Side-chain recognition between a minibinder and a DUF2785 protein

The surface covered by the binder was a largely helical stretch of a DUF2785 domain-containing protein from Oenococcus oeni, with aromatic and aliphatic side chains lying among polar and charged ones. The 66-residue minibinder laid two helices across it. All structures and binding outcomes described here came from computation, not from experiment.

Target sequence: MSIVYLSSEKDFRGFVSGKGWEHTVAHGSDFLAASIRNPLFPLDMVDKSFKVFFYILNQLETAFVDNEEQRISFALISALESNKIIETEFVDYLLKLNESRWTSFSFSNQRSCYQMNVWICILQNAYFMLNQKFFLTRKTINKLIQNYYKKEGYAFSD

Starting binder sequence: SFEEEKKDPEEKLEIIKEKFDAVLKAAEEGKLTLEQFAEKITSIYGQLGSLMNNYQEQVKAEAAAQ

Computed backbone of the complex, before any changes:
Amino acid sequence: MSIVYLSSEKDFRGFVSGKGWEHTVAHGSDFLAASIRNPLFPLDMVDKSFKVFFYILNQLETAFVDNEEQRISFALISALESNKIIETEFVDYLLKLNESRWTSFSFSNQRSCYQMNVWICILQNAYFMLNQKFFLTRKTINKLIQNYYKKEGYAFSD
Amino acid sequence: SFEEEKKDPEEKLEIIKEKFDAVLKAAEEGKLTLEQFAEKITSIYGQLGSLMNNYQEQVKAEAAAQ
Repeated sequence: MSIVYLSSEKDFRGFVSGKGWEHTVAHGSDFLAASIRNPLFPLDMVDKSFKVFFYILNQLETAFVDNEEQRISFALISALESNKIIETEFVDYLLKLNESRWTSFSFSNQRSCYQMNVWICILQNAYFMLNQKFFLTRKTINKLIQNYYKKEGYAFSD
Repeated sequence: SFEEEKKDPEEKLEIIKEKFDAVLKAAEEGKLTLEQFAEKITSIYGQLGSLMNNYQEQVKAEAAAQ
């Protein structure tokens, strides 16, 4: 299929990856982001939505290749930015997800490494997308990312 | 059907939540592939978005008609 036949880079990239479920995850994340931002979005669906992404992360056998992390990050921060979850609860959820990732992690387990890479990419995108007024959340994400770098063997100034 | 066309938005929303819970339970029980899970969840979020948009349009129409 020629690139001229494709209407957008995202269509081409999803098609080349050969797995429709990654494209489906991206669409689901977009639908979630729009839904969460709707004033009528039910507050009890926020927790369920985080469970969905926790499940996806646990089931991944490889890393994403079509910017799915960006779409997931935007959906997650939409809950905070649209006031569907208070900041301390959002932070607690991030800490629990991060602990779960590290509990499952082993340098000798390729699948766990892919899952960690996806999680850190989600955090990185969330940090830069999130409105700067969310000081606690941004500080928490930065600390989680810095801890990851230190465990990978990098050294940074505090 | 009579049920879905005549139900108020709150009832339709509860049906969507029940579908969501059923999919999550099936996934936790190992009954779904990741692809099946992603397809079902994405469809449910699409349905939720449509329901909320339709309700907002109804509210706008009612306000304009007063």

At the outset, the binder's first helix ran along target Pro42, Asp44, Met45, Lys48, Lys51, Val52 and Tyr55. Its second helix reached from target Trp21 and Ile56, past Gly28 and Phe31, to the loop bearing Asn38, Leu40 and Phe41. Each new design was made from, and compared with, the working design, meaning the best so far. Every change named is in the binder.

1. Thr42→Asn with Met52→Val was predicted to weaken binding relative to the working design. Thr42 had rested against target Thr24, His27, Gly28 and Phe31 and hydrogen-bonded to the Thr24 backbone. Asparagine bonded to the Gly28 backbone instead and lost His27. Met52 had spanned target Ser35, Asn38, Leu40 and Phe41, whereas the shorter valine reached only Asn38. Either loss could have been responsible, and the starting sequence remained the working design.

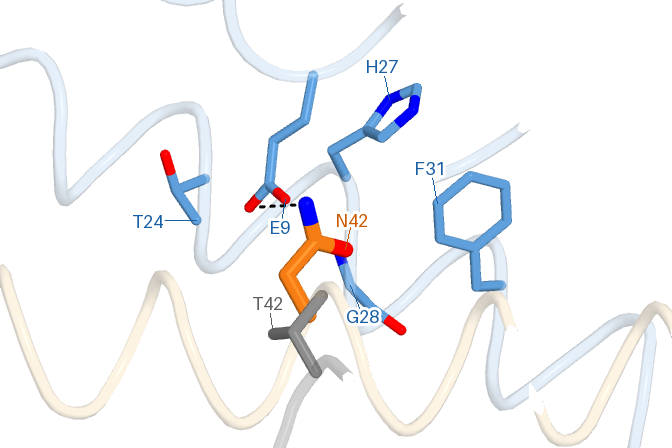
Thr42→Asn beside target Thr24, His27, Gly28 and Phe31, with the old side chain gray, the new one orange and target residues blue. In every panel, a dashed line is a polar contact in that particular model; the description keeps to bonds found in a majority of the models.

2. The variant with Asp21→Gln and Thr42→Tyr, set against the working design, was predicted to be a much weaker binder. Neutral glutamine gave up the salt bridge from Asp21 to target Lys48 and only grazed that residue. Tyrosine kept contact with target Gly28 but lost the rest of threonine's surroundings, including the backbone hydrogen bond. A large ring probably fitted poorly so close to the target helix, although the lost charge pair may have mattered too. Neither change was kept.

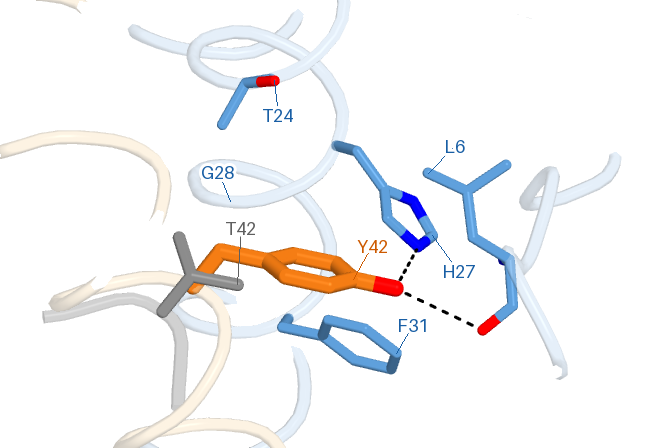
Thr42→Tyr with target Thr24, His27, Gly28 and Phe31.

3. The model suggested that Tyr45→Asn with Leu48→Met left affinity lower than before. Tyr45 had lain against target Phe31 and Leu32 and hydrogen-bonded to Ser49. Asparagine replaced this with a hydrogen bond to the target's Gly28 backbone. Methionine preserved leucine's contact with target Phe41 and added Met45. The missing ring was the more visible loss, but this pairing could not show which change was costly. Both were discarded.

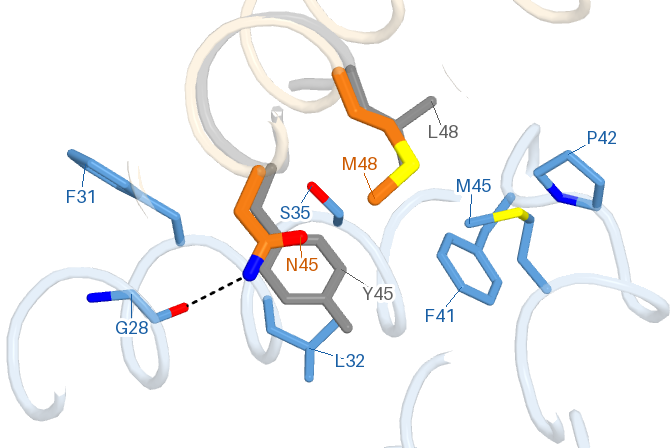
Tyr45→Asn and Leu48→Met among target Gly28, Phe31, Leu32, Phe41 and Met45.

4. Introducing Phe20→Tyr and Glu39→Asp lowered the predicted affinity. Tyrosine met the same target residues as phenylalanine, namely Met45, Lys48 and Val52. Aspartate formed a hydrogen bond to target Thr24, which glutamate had only brushed, while binder Tyr45 lost its bond to target Ser49. The added hydroxyl may have been awkward in a partly nonpolar site, but the contacts offered no clear explanation. The working design stood.

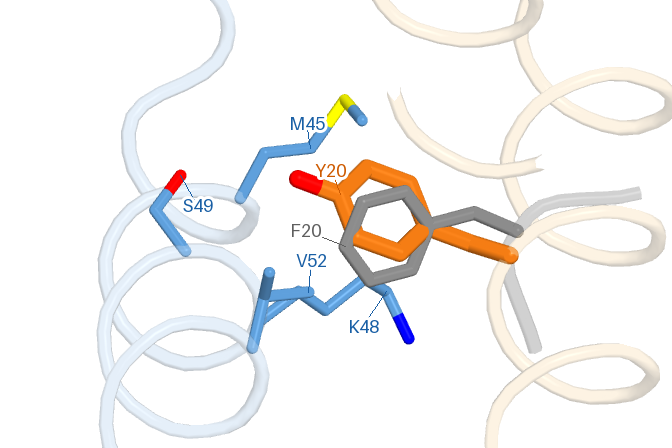
Phe20→Tyr with target Met45, Lys48, Ser49 and Val52.

5. With Glu35→Ile and Gln56→Ser, the modelled complex held together less tightly than that of the working design. Isoleucine lay against target Trp21, as glutamate had. Gln56 had hydrogen-bonded to target Asn38 and leaned on Leu40; serine, apparently too short, lost the bond and scarcely reached Leu40. Binder Thr42 also lost its hold on target Thr24. The pair was set aside.

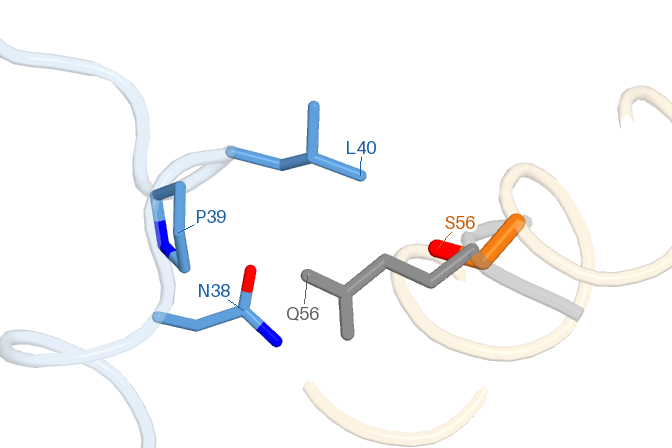
Gln56→Ser beside target Asn38, Pro39 and Leu40.

6. For Met52→Glu with Asn53→Ser, predicted binding was about unchanged. Glutamate gave up methionine's contacts with target Leu40 and Phe41, but stayed against Ser35 and Asn38 and hydrogen-bonded to Ser35. Asn53 had only skimmed target Asn38, and serine made no lasting contact. Since glutamate is longer than the valine of design 1, reach and a polar bond may have offset the lost nonpolar contact. With no gain, the changes were not adopted.

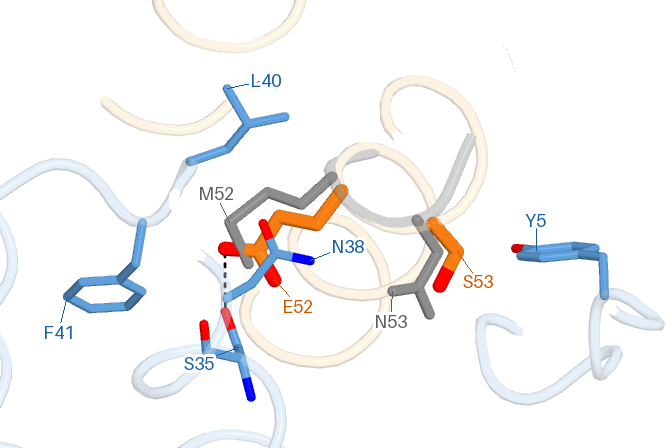
Met52→Glu and Asn53→Ser near target Ser35, Asn38, Leu40 and Phe41, with the old binder laid onto the new pose.

7. The variant carrying Leu34→Tyr and Asn53→Ile was a much weaker predicted binder than the working design. Leu34 had nestled among target Trp21, Ile56, Gln59 and Leu60, and tyrosine retained all but Leu60. Isoleucine, like asparagine, hardly engaged target Asn38. These modest differences did not explain so large a decline, though the bulky ring may have been difficult to accommodate. Neither change was carried forward.

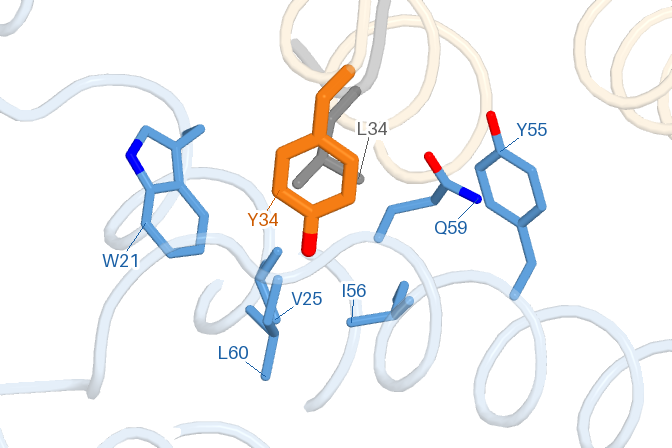
Leu34→Tyr among target Trp21, Ile56, Gln59 and Leu60.

8. The model suggested that Tyr45→Asn with Tyr55→Glu left affinity about where it was. This time Asn45 stayed against target Phe31 and Leu32, and exchanged tyrosine's bond to Ser49 for hydrogen bonds to Ser35 and the Phe31 backbone. Glu55 largely withdrew from target Leu40, which the binder's tyrosine had touched, and binder Thr42 lost its bond to target Thr24. Asparagine thus seemed tolerable at position 45 when it found suitable partners, so the missing ring alone was unlikely to explain design 3. The working design was retained.

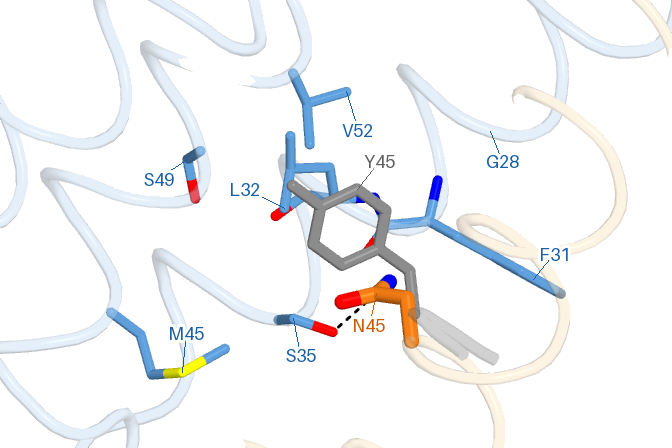
Tyr45→Asn with target Phe31, Leu32, Ser35 and Ser49.

9. Introducing Glu35→Leu and Ala38→Gly reduced the computed affinity. Leucine maintained the contact with target Trp21. Glycine, lacking alanine's methyl group, fell almost out of touch with target Thr24, and binder Thr42 also lay less closely against that residue. Glycine tends to destabilize helices, which may have added to the cost. As in design 5, a nonpolar residue at position 35 found no new partner, and the pair was dropped.

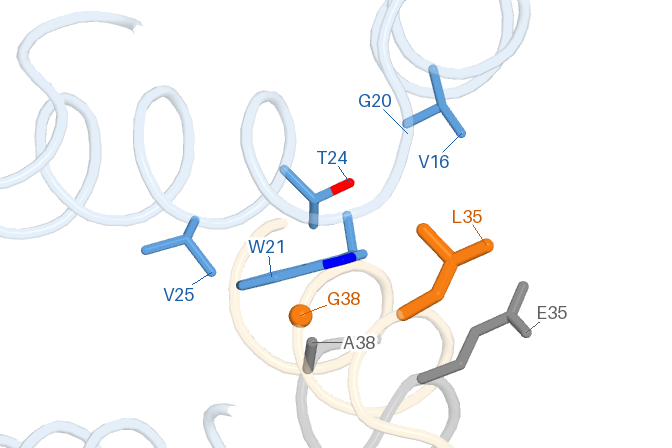
Glu35→Leu and Ala38→Gly beside target Gly20, Trp21, Thr24 and Val25.

10. The complex formed with Phe37→Asn and Gly49→Asp was predicted to be far less tight than the working design's. Phe37 had covered a hydrophobic patch of target Val52, Tyr55 and Ile56. Asparagine abandoned it and hydrogen-bonded to target Gln59, probably a poor exchange for buried nonpolar surface. Asp49 made only glancing contact with target Ala34 and Ser35, but put a charge where glycine had no side chain and may have shared the blame. Both changes were rejected.

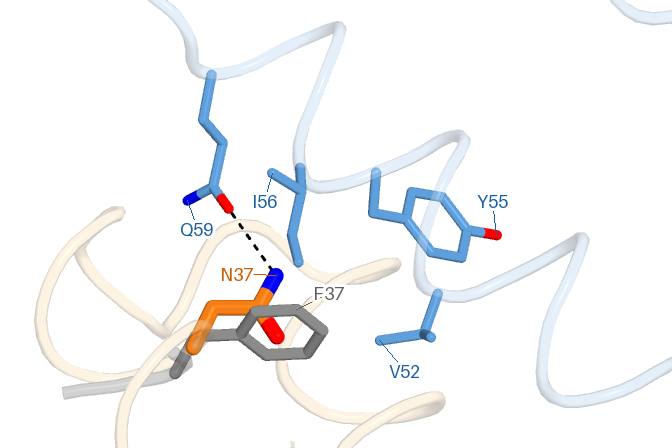
Phe37→Asn with target Val52, Tyr55, Ile56 and Gln59.

11. Glu39→His with Leu48→Gln gave weaker predicted binding than the working design. Histidine settled against target Thr24 and hydrogen-bonded to it, where glutamate had barely reached. Glutamine still touched target Phe41, but presented a polar amide to a ring that had faced leucine, plausibly a poorer match. As in design 4, a new bond from position 39 coincided with loss of the bond between binder Tyr45 and target Ser49. The working design stayed as it was.

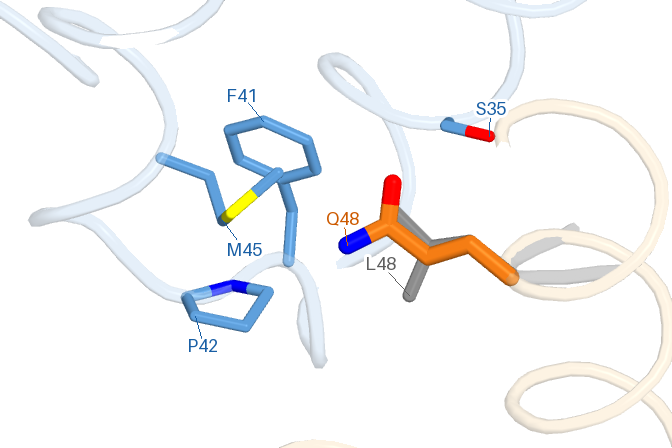
Leu48→Gln with target Ser35, Phe41, Pro42 and Met45.

12. Set against the working design, the variant with Ala27→Phe and Leu48→Asp was predicted to bind far more weakly. The model could not place it on the target with confidence, so no new contacts could be read. Previously, Ala27 had touched target Tyr55 and Leu48 had touched target Phe41. A carboxylate in that nonpolar setting was a plausible cause, but its effect could not be separated from that of the larger ring at position 27. The design was abandoned.

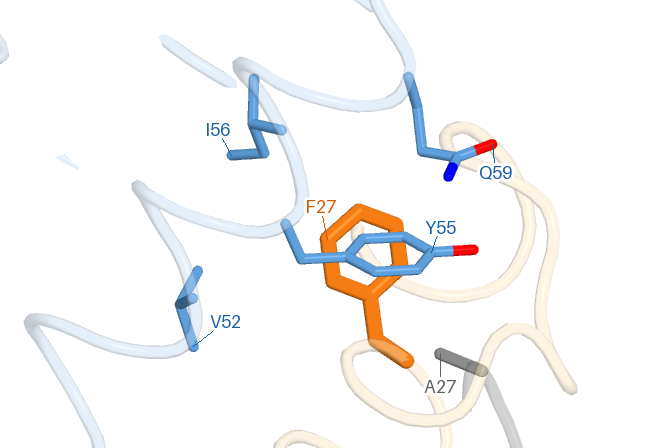
Ala27→Phe near target Val52, Tyr55, Ile56 and Gln59, with the variant laid onto the earlier design's pose.

13. According to the model, Leu13→Phe with Leu34→Val left affinity essentially as before. Phenylalanine took over leucine's contact with target Pro42. Valine kept target Trp21 and Gln59 but lost Ile56 and Leu60, while binder Ala38 gained contact with Trp21. Taken with design 7, this hinted that position 34 tolerated a smaller aliphatic group more readily than a large aromatic one. Neither change was taken up.

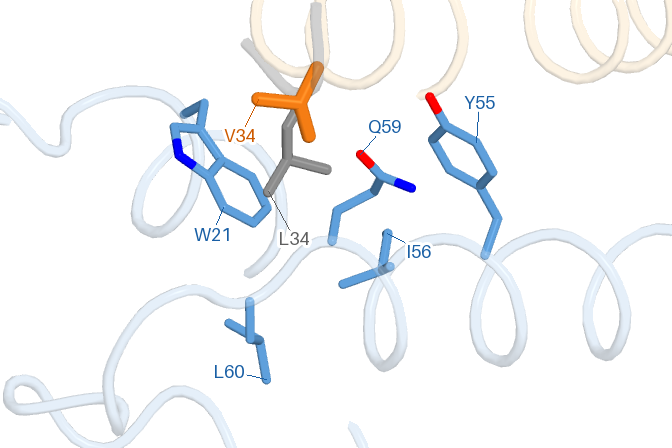
Leu34→Val among target Trp21, Ile56, Gln59 and Leu60.

14. Introducing Phe20→Thr and Glu35→Arg raised the predicted affinity. Threonine kept target Met45 and Lys48 but released Val52, while binder Leu24 gained contact with target Lys48 and Val52. Removing the ring may have let the first helix settle differently, an opportunity that tyrosine in design 4 would not have offered. Arginine lay against target Trp21, where its positive charge could interact favorably with the indole ring as glutamate, isoleucine and leucine could not. Binder Ala38 lost contact with target Thr24. Neither change could be credited alone, and both entered the working design.

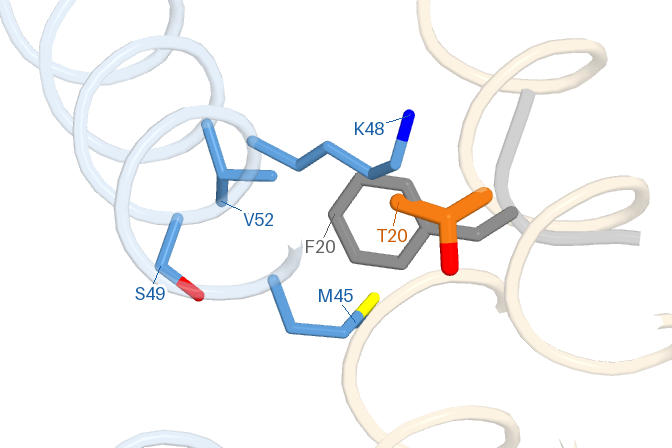
Phe20→Thr with target Met45, Lys48, Ser49 and Val52.

15. With Pro9→Phe and Ala27→Phe, the complex was predicted to be tighter than that of the new working design. Pro9 had made no stable contact, whereas phenylalanine reached target Leu40. Phe27 kept alanine's partner, target Tyr55, and extended to Gln59. Binder Leu24 and Glu28 also closed on that tyrosine, Glu28 with a hydrogen bond, although binder Leu34 lost target Leu60. The rings apparently enlarged the interface at both ends of the first helix. The result also pointed to Asp48 as the likelier problem in design 12, though the background differed. Both changes were carried forward.

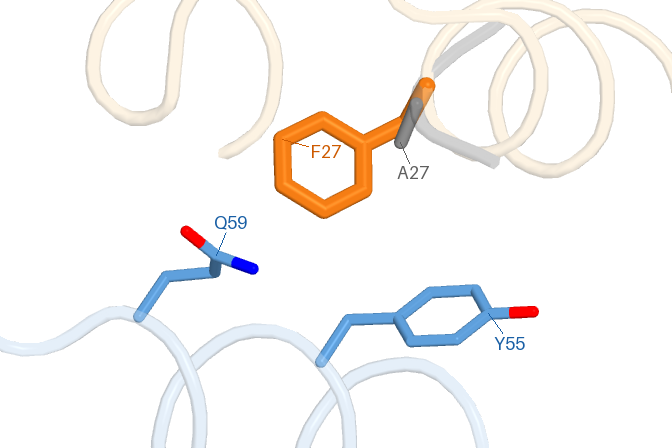
Ala27→Phe beside target Tyr55 and Gln59.

16. Phe9→Ala with Leu48→His greatly weakened predicted binding relative to the working design. No reliable arrangement of the complex emerged. Phe9 had met target Leu40, and Leu48 had lain against target Ser35 and Phe41. Earlier designs had been placed on the target without a ring at position 9, so histidine was the stronger suspect, perhaps too polar or too rigid for leucine's site. Neither change was kept.

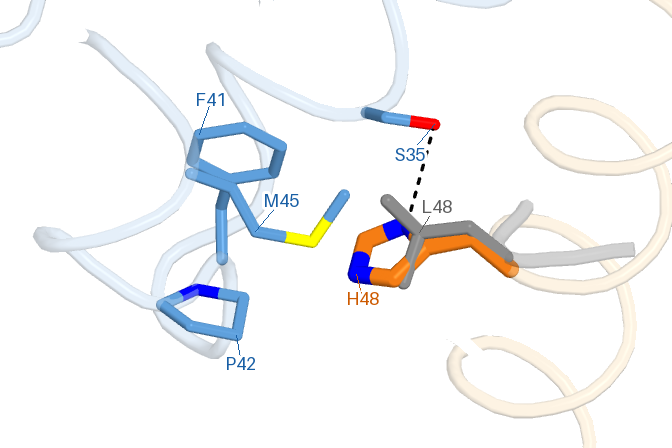
Leu48→His with target Ser35, Phe41, Pro42 and Met45.

The best design overall was design 15, which differed from the start by Pro9→Phe, Phe20→Thr, Ala27→Phe and Glu35→Arg. It was predicted to bind far better than the starting binder, and its interface was modelled with confidence.

Final binder sequence: SFEEEKKDFEEKLEIIKEKTDAVLKAFEEGKLTLRQFAEKITSIYGQLGSLMNNYQEQVKAEAAAQ

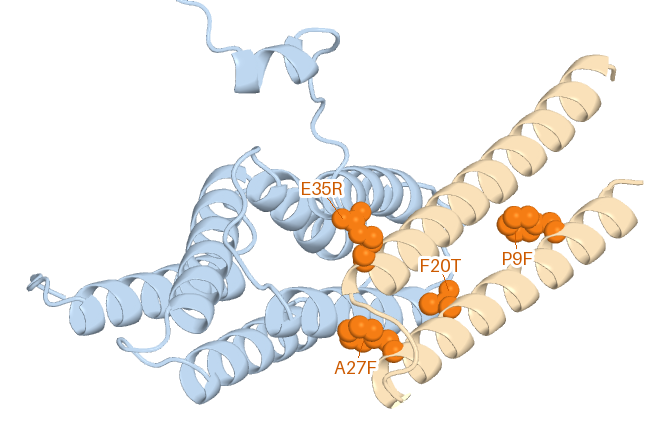
The whole final complex, with the target pale blue, the binder pale orange and side chains that differ from the start as orange spheres.

Because changes came in pairs, preferences at single positions remained inferences. On the binder's second helix, the predictions favored an aromatic residue at 37 over target Val52, Tyr55 and Ile56, a compact threonine at 42 against the target helix around Gly28, and leucine at 48 beside target Phe41. Every design that replaced that leucine fared worse, most severely with aspartate or histidine. They also favored an aliphatic residue at 34, arginine at 35 against target Trp21, and side chains at 52 and 56 long enough to engage the target's Asn38 loop. Position 45 accepted tyrosine or, in one setting, a hydrogen-bonded asparagine.

On the first helix, the predictions favored phenylalanines at 9 and 27, facing target Leu40 and Tyr55, and a small residue at 20 alongside Leu24. Salt bridges completed this side, joining binder Lys17, Asp21 and Glu28 to target Asp44, Lys48 and Lys51, respectively. The changes to avoid, on this computed evidence, were large rings at 34 or 42, glycine at 38, and polar groups at 37 or 48, where the target appeared to need nonpolar cover.